User: The target is a YkgJ family cysteine cluster protein from the PVC group.

Target sequence: MGTWNCQRCGNCCRWPGIVKVNDTEIANIAKYLEMNEDDFLDQYTELRPDRKGLTLISKEDDSCIFLEGKNHCTIQPVKPQQCSDFLVKWFPKPEDNCDAIYTEDENSS

Starting binder: GPPDFANMSPEELIDYYVEIGKENGEEQPHPSKRTVYQILRDGPSNEKLRELIRLLENAKDKFPESVRREYIEVVERILERRKRQQ

This is the structural model for those sequences.
Amino acid sequence: MGTWNCQRCGNCCRWPGIVKVNDTEIANIAKYLEMNEDDFLDQYTELRPDRKGLTLISKEDDSCIFLEGKNHCTIQPVKPQQCSDFLVKWFPKPEDNCDAIYTEDENSS
Amino acid sequence: GPPDFANMSPEELIDYYVEIGKENGEEQPHPSKRTVYQILRDGPSNEKLRELIRLLENAKDKFPESVRREYIEVVERILERRKRQQ
């Protein structure tokens, strides 16, 4: 077994797809941004295609609305669990253009 | 894309919430109030929203009282926000 190491390319924030947000995460992000929750919902969320909850919206180029520049997430301290789980519980496919490096544990052999 | 919620009747909206609950299963048998807010915020007219409140009050066969109260509060909050934005 081994570990994926992020190289801060920012490309995971550019992939098309959903970023699931639950009620707790919505409250935390809105508080961090100093916004009323309804204003946050209005500006930054939409219904998921599977209708099971909400997703953050994307910019016109499909990148995350909170991506700034190459690799800066403006909500990093309160990012959703899905984003925190990347490279821990779910992993890039070869076609996903992620620079993350996989390193085997020394004792794997 | 999402359904055109503005053209859904209040009865169709309730059925939509019931269908979401069926798809979600026992962990989330009813859409969250924030999901309901998203569905309604730019959709139905104020007249339809007021009728939706009346239908929710009588939807004991579809939602527990606590859920109906939450959804009514969401609808009332939307009506209040629209009034302030005039």

Model: All structures and binding effects here are computed, and only experiments could confirm them.

User: What happens with glutamate in place of Asn24, which rests against the target's Lys52 from the binder's first helix?

Model: The design underperforms the start in silico. It has no reliable predicted placement, so contacts cannot explain why a negative charge near lysine fails to help.

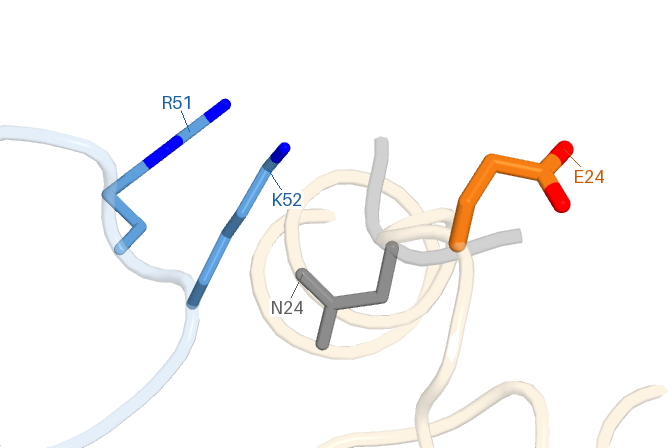
Glutamate in place of Asn24, overlaid on the earlier pose near target Arg51 and Lys52, with the old side chain gray, the new orange and target residues blue. Here and below, any dashes link polar atoms that lie close in one sampled model; the text goes by what most predictions agree on, which may be fewer bonds.

User: And glutamate in place of Arg81, in the fourth helix? The arginine touches the target's Asp38 and forms salt bridges with Asp39 and Asp42.

Model: This is predicted to diminish binding sharply. The pose is uncertain, but these aspartates would probably repel a glutamate.

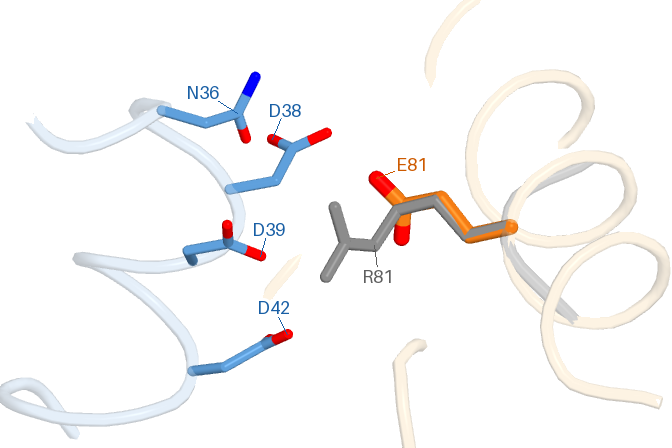
Glutamate in place of Arg81, overlaid on the earlier pose near target Asp38, Asp39 and Asp42.

User: What about alanine in place of Glu23, which pairs with the target's Arg51, plus methionine in place of Asn24, beside its Lys52?

Model: The design is inferior by the score and cannot be placed with confidence. Alanine cannot form the salt bridge, though either edit could be responsible.

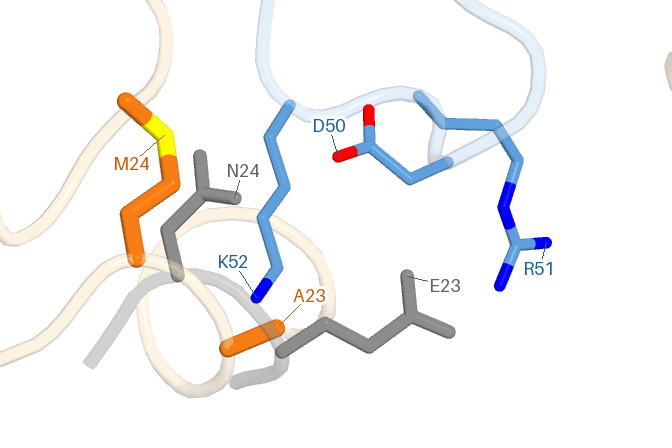
Alanine in place of Glu23 and methionine in place of Asn24, near target Arg51 and Lys52.

User: Suppose we have tryptophan in place of Tyr16 and aspartate in place of Glu23. Both original residues contact the target's Arg51.

Model: Predicted binding falls, again without a trustworthy pose. A bulkier ring or a shorter acid may fit that arginine less well.

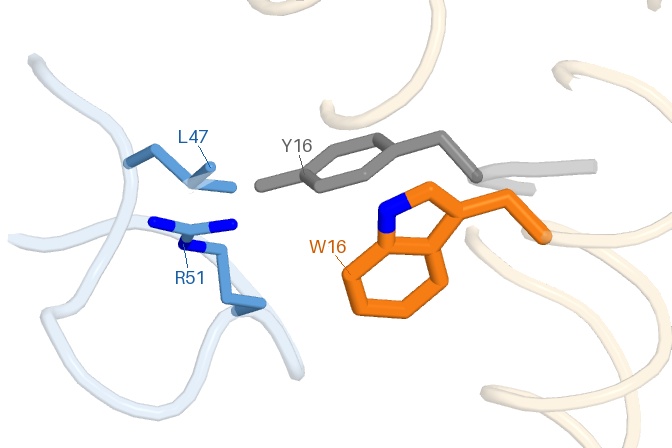
Tryptophan in place of Tyr16, near target Leu47 and Arg51.

User: In the second helix, how about glutamate in place of Gln38 and histidine in place of Arg41? Gln38 hydrogen-bonds to the target's Leu41 and Thr45 and touches Leu54, while Arg41 pairs with its Asp42.

Model: This underperforms the start badly in silico. No dependable pose emerges, but adding an acid and removing a positive charge plausibly clash with this acidic surface.

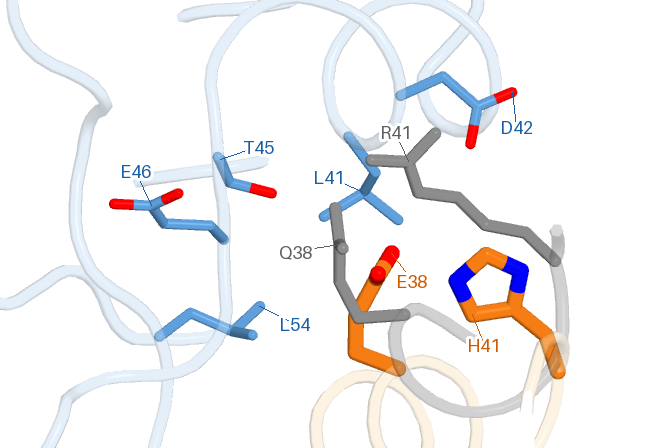
Glutamate in place of Gln38 and histidine in place of Arg41, near target Leu41, Asp42, Thr45 and Leu54.

User: What does histidine in place of Thr35 do? The threonine only grazes the target's Leu47, Gly53 and Leu54.

Model: It is predicted to boost binding and becomes the running best. His35 lies against target Gly53, whose lack of a side chain may leave room for a ring. Binder Phe5 and Gln38 now reach target Leu47, and binder Ser32 hydrogen-bonds to target Asp23, although binder Asn24 loses its contact with Lys52.

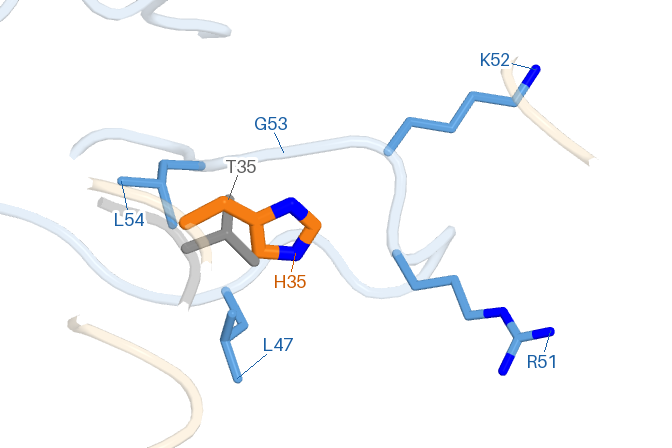
Histidine in place of Thr35, near target Leu47, Gly53 and Leu54.

User: From there, what about tyrosine in place of Arg34 and valine in place of Gln38? Arg34 touches the target's Ile26 and Leu41 and pairs with Asp23 and Glu37. Gln38 has its hydrogen bonds and touches target Leu47 and Leu54.

Model: The design is superior by the score, and both edits join the running best. Tyr34 covers the same target residues, trading the salt bridges for a hydrogen bond to Glu37. Val38 nestles among target Leu41, Glu46, Leu47 and Leu54, and binder His35 gains a hydrogen bond to the target's Arg51 backbone. Burying hydrophobic surface may outweigh the lost polar contacts, but neither edit can be credited alone.

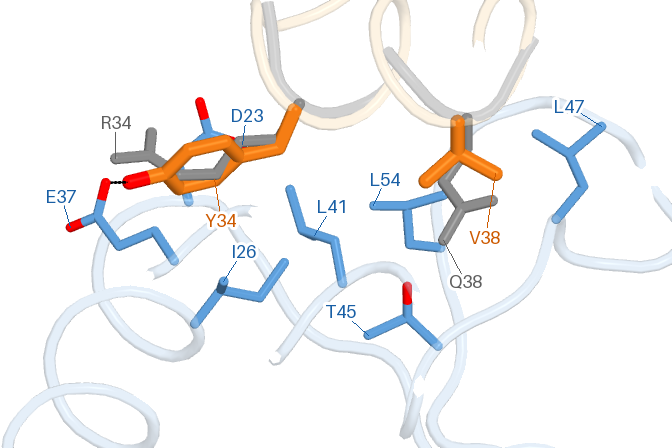
Tyrosine in place of Arg34 and valine in place of Gln38, near target Asp23, Ile26, Glu37, Leu41, Leu47 and Leu54.

User: How do asparagine in place of Phe5 and phenylalanine in place of Tyr16 fare? The originals lean on the target's Leu47 and Arg51, respectively.

Model: They underperform the running best in silico. Phe16 still meets target Arg51, Asn5 hydrogen-bonds to it, and binder Glu23 gains a salt bridge to target Lys52. These may not repay the lost hydrophobic contact with Leu47, though the missing tyrosine hydroxyl could also matter.

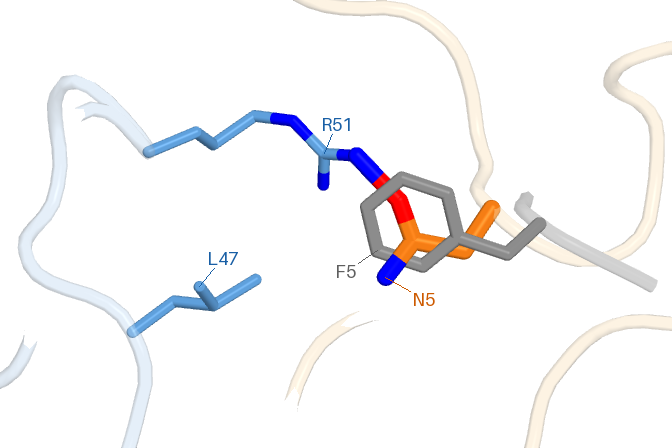
Asparagine in place of Phe5, near target Leu47 and Arg51.

User: And tyrosine in place of Pro3, a loop residue with no lasting hold on the target?

Model: Predicted binding is essentially unchanged, so the proline stays. Tyr3 touches and hydrogen-bonds to target Arg51, while binder His35 gains contact with target Leu47 and binder Ile39 loses it. Contacts from a possibly mobile chain end may be worth little.

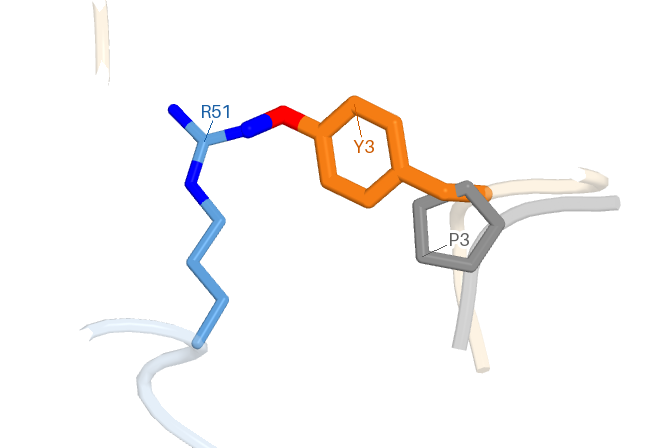
Tyrosine in place of Pro3, near target Arg51.

User: What about phenylalanine in place of Tyr17 and lysine in place of Arg41? Tyr17 makes no consistent target contact. Arg41 pairs with the target's Asp42 and hydrogen-bonds to its backbone at Leu41 and Thr45.

Model: This design outperforms the running best in silico and replaces it. Phe17 also stays off the interface, and Lys41 keeps the salt bridge without the backbone bonds. Binder Tyr34 gains a backbone hydrogen bond to target Asp23, while His35 lets go of target Arg51 and Lys52. These contacts do not clearly explain the gain or show which edit produces it.

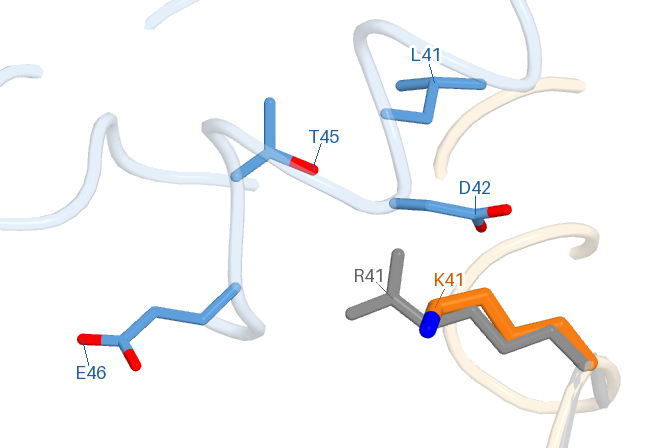
Lysine in place of Arg41, near target Leu41, Asp42 and Thr45.

User: What happens with arginine in place of Tyr16, whose ring lies against the target's Arg51?

Model: Binding is predicted to diminish. Arg16 only brushes target Asp50 and Arg51, and binder Glu23 loses its salt bridge to Arg51. A positive side chain probably makes a poorer neighbor for that arginine than the tyrosine ring does.

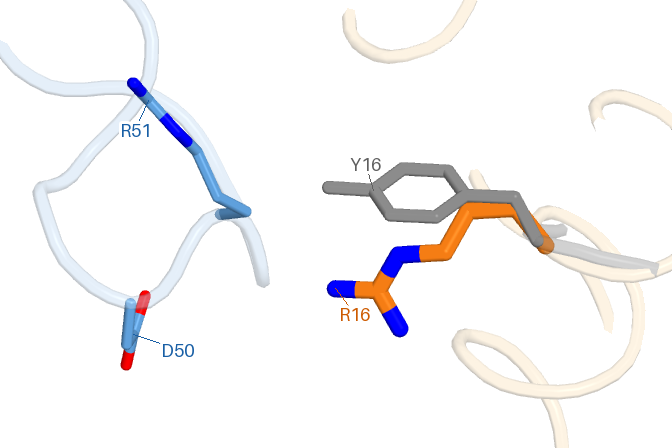
Arginine in place of Tyr16, near target Asp50 and Arg51.

User: And glutamine in place of His35 with phenylalanine in place of Val38? His35 sits against the target's Gly53, and Val38 among its leucines.

Model: The pair is far inferior by the score. Yet both add target contacts: Gln35 reaches Leu47 and the Arg51 backbone, and Phe38 reaches Thr45. Binder Tyr34 loses its backbone bond to target Asp23, so perhaps the larger residue at 38 unsettles the helix's fit, though the glutamine may contribute.

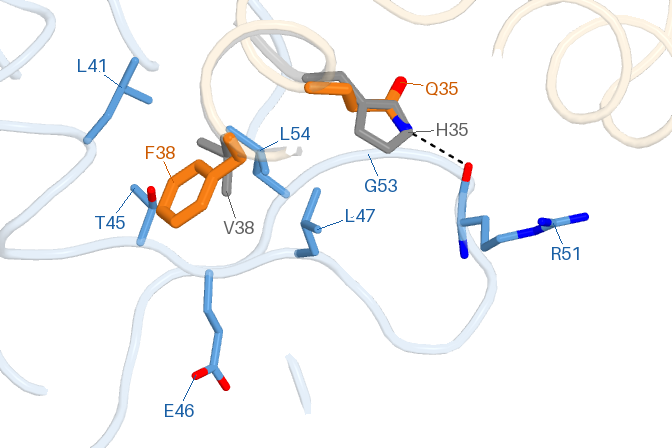
Glutamine in place of His35 and phenylalanine in place of Val38, near target Leu41, Thr45, Leu47, Arg51 and Gly53.

User: How about arginine in place of Tyr37? The tyrosine touches the target's Asp38, Leu41 and Asp42, hydrogen-bonding to the last.

Model: The design is level with the running best in silico and is not kept. Arg37 forms salt bridges with target Asp38 and Asp42 but leaves Leu41. Charge pairing seems to compensate for the ring's lost packing.

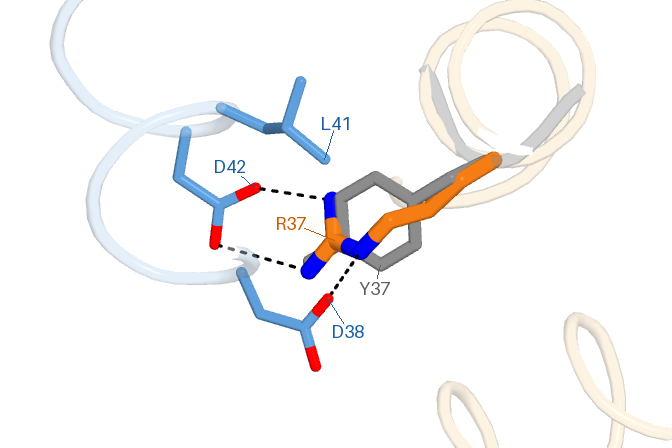
Arginine in place of Tyr37, near target Asp38, Leu41 and Asp42.

User: What about phenylalanine in place of Pro2, which just skims the target's Leu47?

Model: Predicted binding stays about the same, and the proline remains. Phe2 settles against target Leu47 and Arg48, but extra contact at this end of the binder again seems to add little.

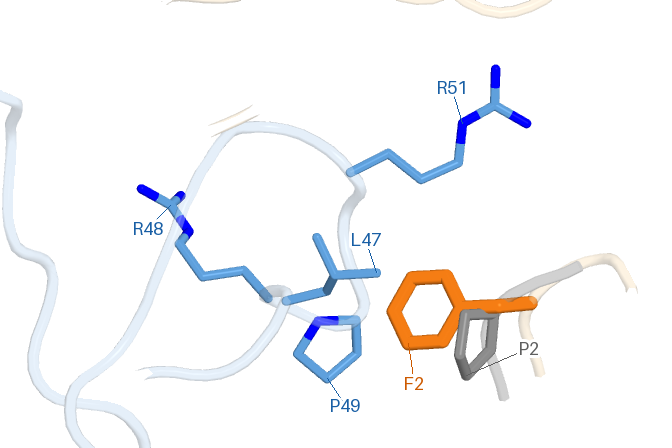
Phenylalanine in place of Pro2, near target Leu47 and Arg48.

User: Take alanine in place of Ile20 and tryptophan in place of Tyr37. Ile20 lightly brushes the target's Arg51, and Tyr37 hydrogen-bonds to its Asp42.

Model: Together they are predicted to diminish binding. Trp37 keeps target Asp38 and Leu41 but loses Asp42. Ala20 makes no lasting contact, and binder Tyr16 and Glu23 both release target Arg51. Either site could account for the decline.

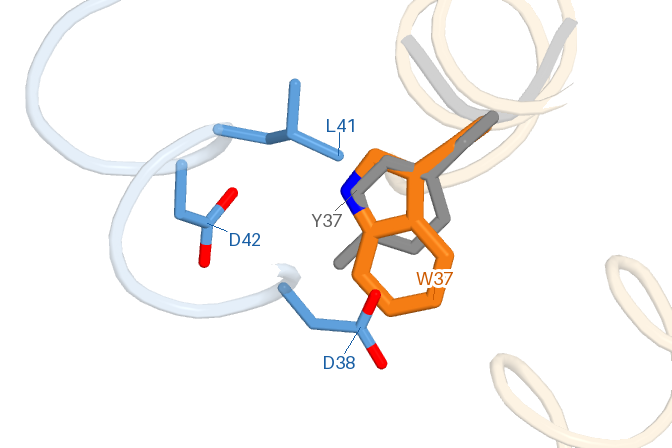
Tryptophan in place of Tyr37, near target Asp38, Leu41 and Asp42.

User: And aspartate in place of Glu19, which pairs with the target's Arg51, plus phenylalanine in place of His35, next to its Gly53?

Model: This underperforms in silico. The binder shifts, neither new residue holds a target contact, and binder Tyr34 slips off target Asp23 and Ile26. Aspartate may be too short for the salt bridge, or phenylalanine may suit the site less well than the smaller, polar histidine.

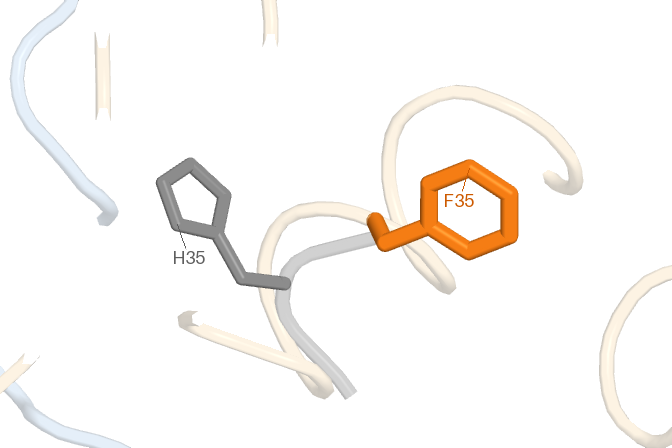
Phenylalanine in place of His35, with the old binder overlaid on the new pose and no target residue near enough to draw.

User: What about methionine in place of Ile39 and lysine in place of Arg81? Ile39 touches the target's Leu47, and Arg81 meets its Asp38, Asp39 and Asp42.

Model: The design is comparable by the score, so neither edit is carried forward. Met39 still touches target Leu47, and Lys81 keeps the salt bridges to Asp39 and Asp42. Given the earlier glutamate result, positive charge appears to be what matters at 81.

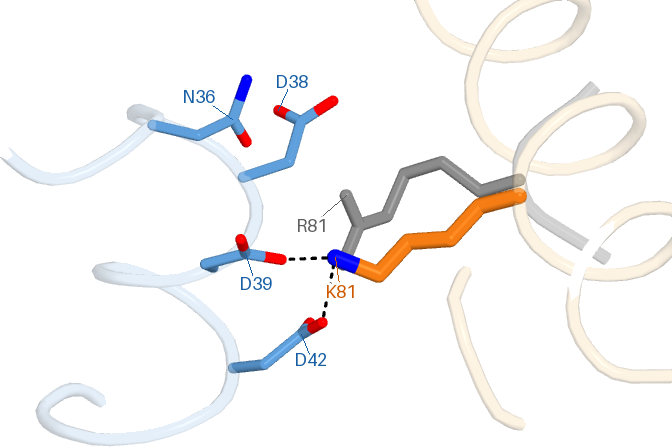
Lysine in place of Arg81, near target Asp38, Asp39 and Asp42.

User: How do methionine in place of Ile20 and tyrosine in place of Lys41 fare? Ile20 grazes the target's Arg51, and Lys41 pairs with its Asp42.

Model: Predicted binding drops steeply. Met20 likewise only grazes Arg51, while Tyr41 touches Asp42 without a salt bridge. Binder Glu23 also loses its pairing with target Arg51. The missing charge at 41 is a likely cause, consistent with the design carrying histidine there, although both include another edit.

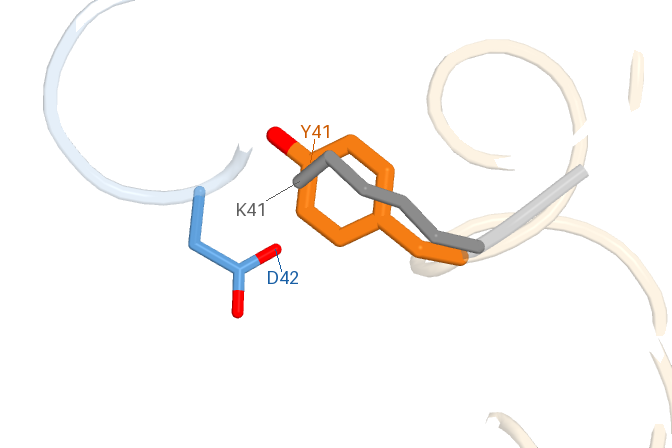
Tyrosine in place of Lys41, near target Asp42.

User: And glycine in place of Asn24, which now only skims the target's Arg51 and Lys52?

Model: There is no appreciable change in silico, and the asparagine stays. Gly24 makes no regular contact, suggesting that this side chain contributes little here.

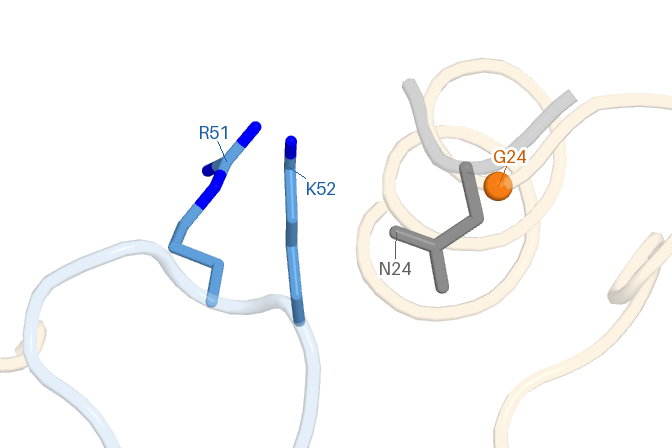
Glycine in place of Asn24, near target Arg51 and Lys52.

User: Which design is best overall?

Model: The one combining Phe17, Tyr34, His35, Val38 and Lys41. It far outperforms the start in silico, with a confidently predicted interface.

Final binder: GPPDFANMSPEELIDYFVEIGKENGEEQPHPSKYHVYVILKDGPSNEKLRELIRLLENAKDKFPESVRREYIEVVERILERRKRQQ

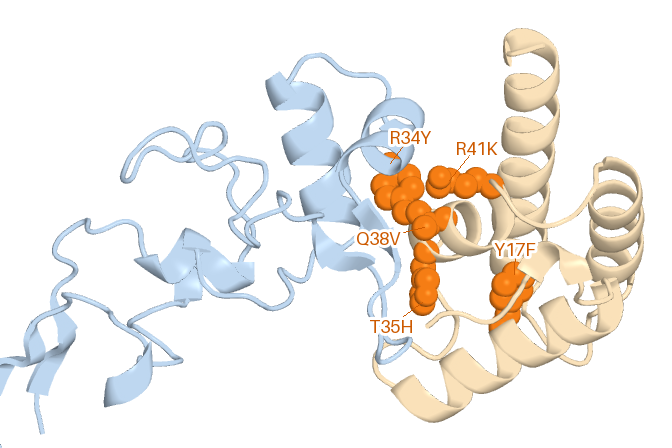
The final complex, with the target pale blue, the binder pale orange and side chains that differ from the start as orange spheres.

User: What does this target want from a binder?

Model: The predictions favor a second helix that fits closely against the target's hydrophobic patch. Binder Tyr34 covers target Ile26 and Leu41, compact Val38 sits among the leucines, and His35 lies against target Gly53. Hydrophobic residues at binder positions 5 and 39 cover target Leu47.

For the target's acidic stretch of Asp38, Asp39 and Asp42, they favor positive charge: lysine at binder position 41, arginine at 77, and arginine or lysine at 81. Position 37 accepts tyrosine or arginine, both able to bond to target Asp42. Around target Arg51, they favor keeping binder Tyr16, Glu19 and Glu23.

They argue against acids at 24 and 81 and arginine at 16. Less certainly, because these edits come in pairs, they disfavor losing the charge at 41, shortening the glutamates at 19 and 23, and placing a large ring or an acid at 38. Added contacts at positions 2 and 3 bring no predicted gain.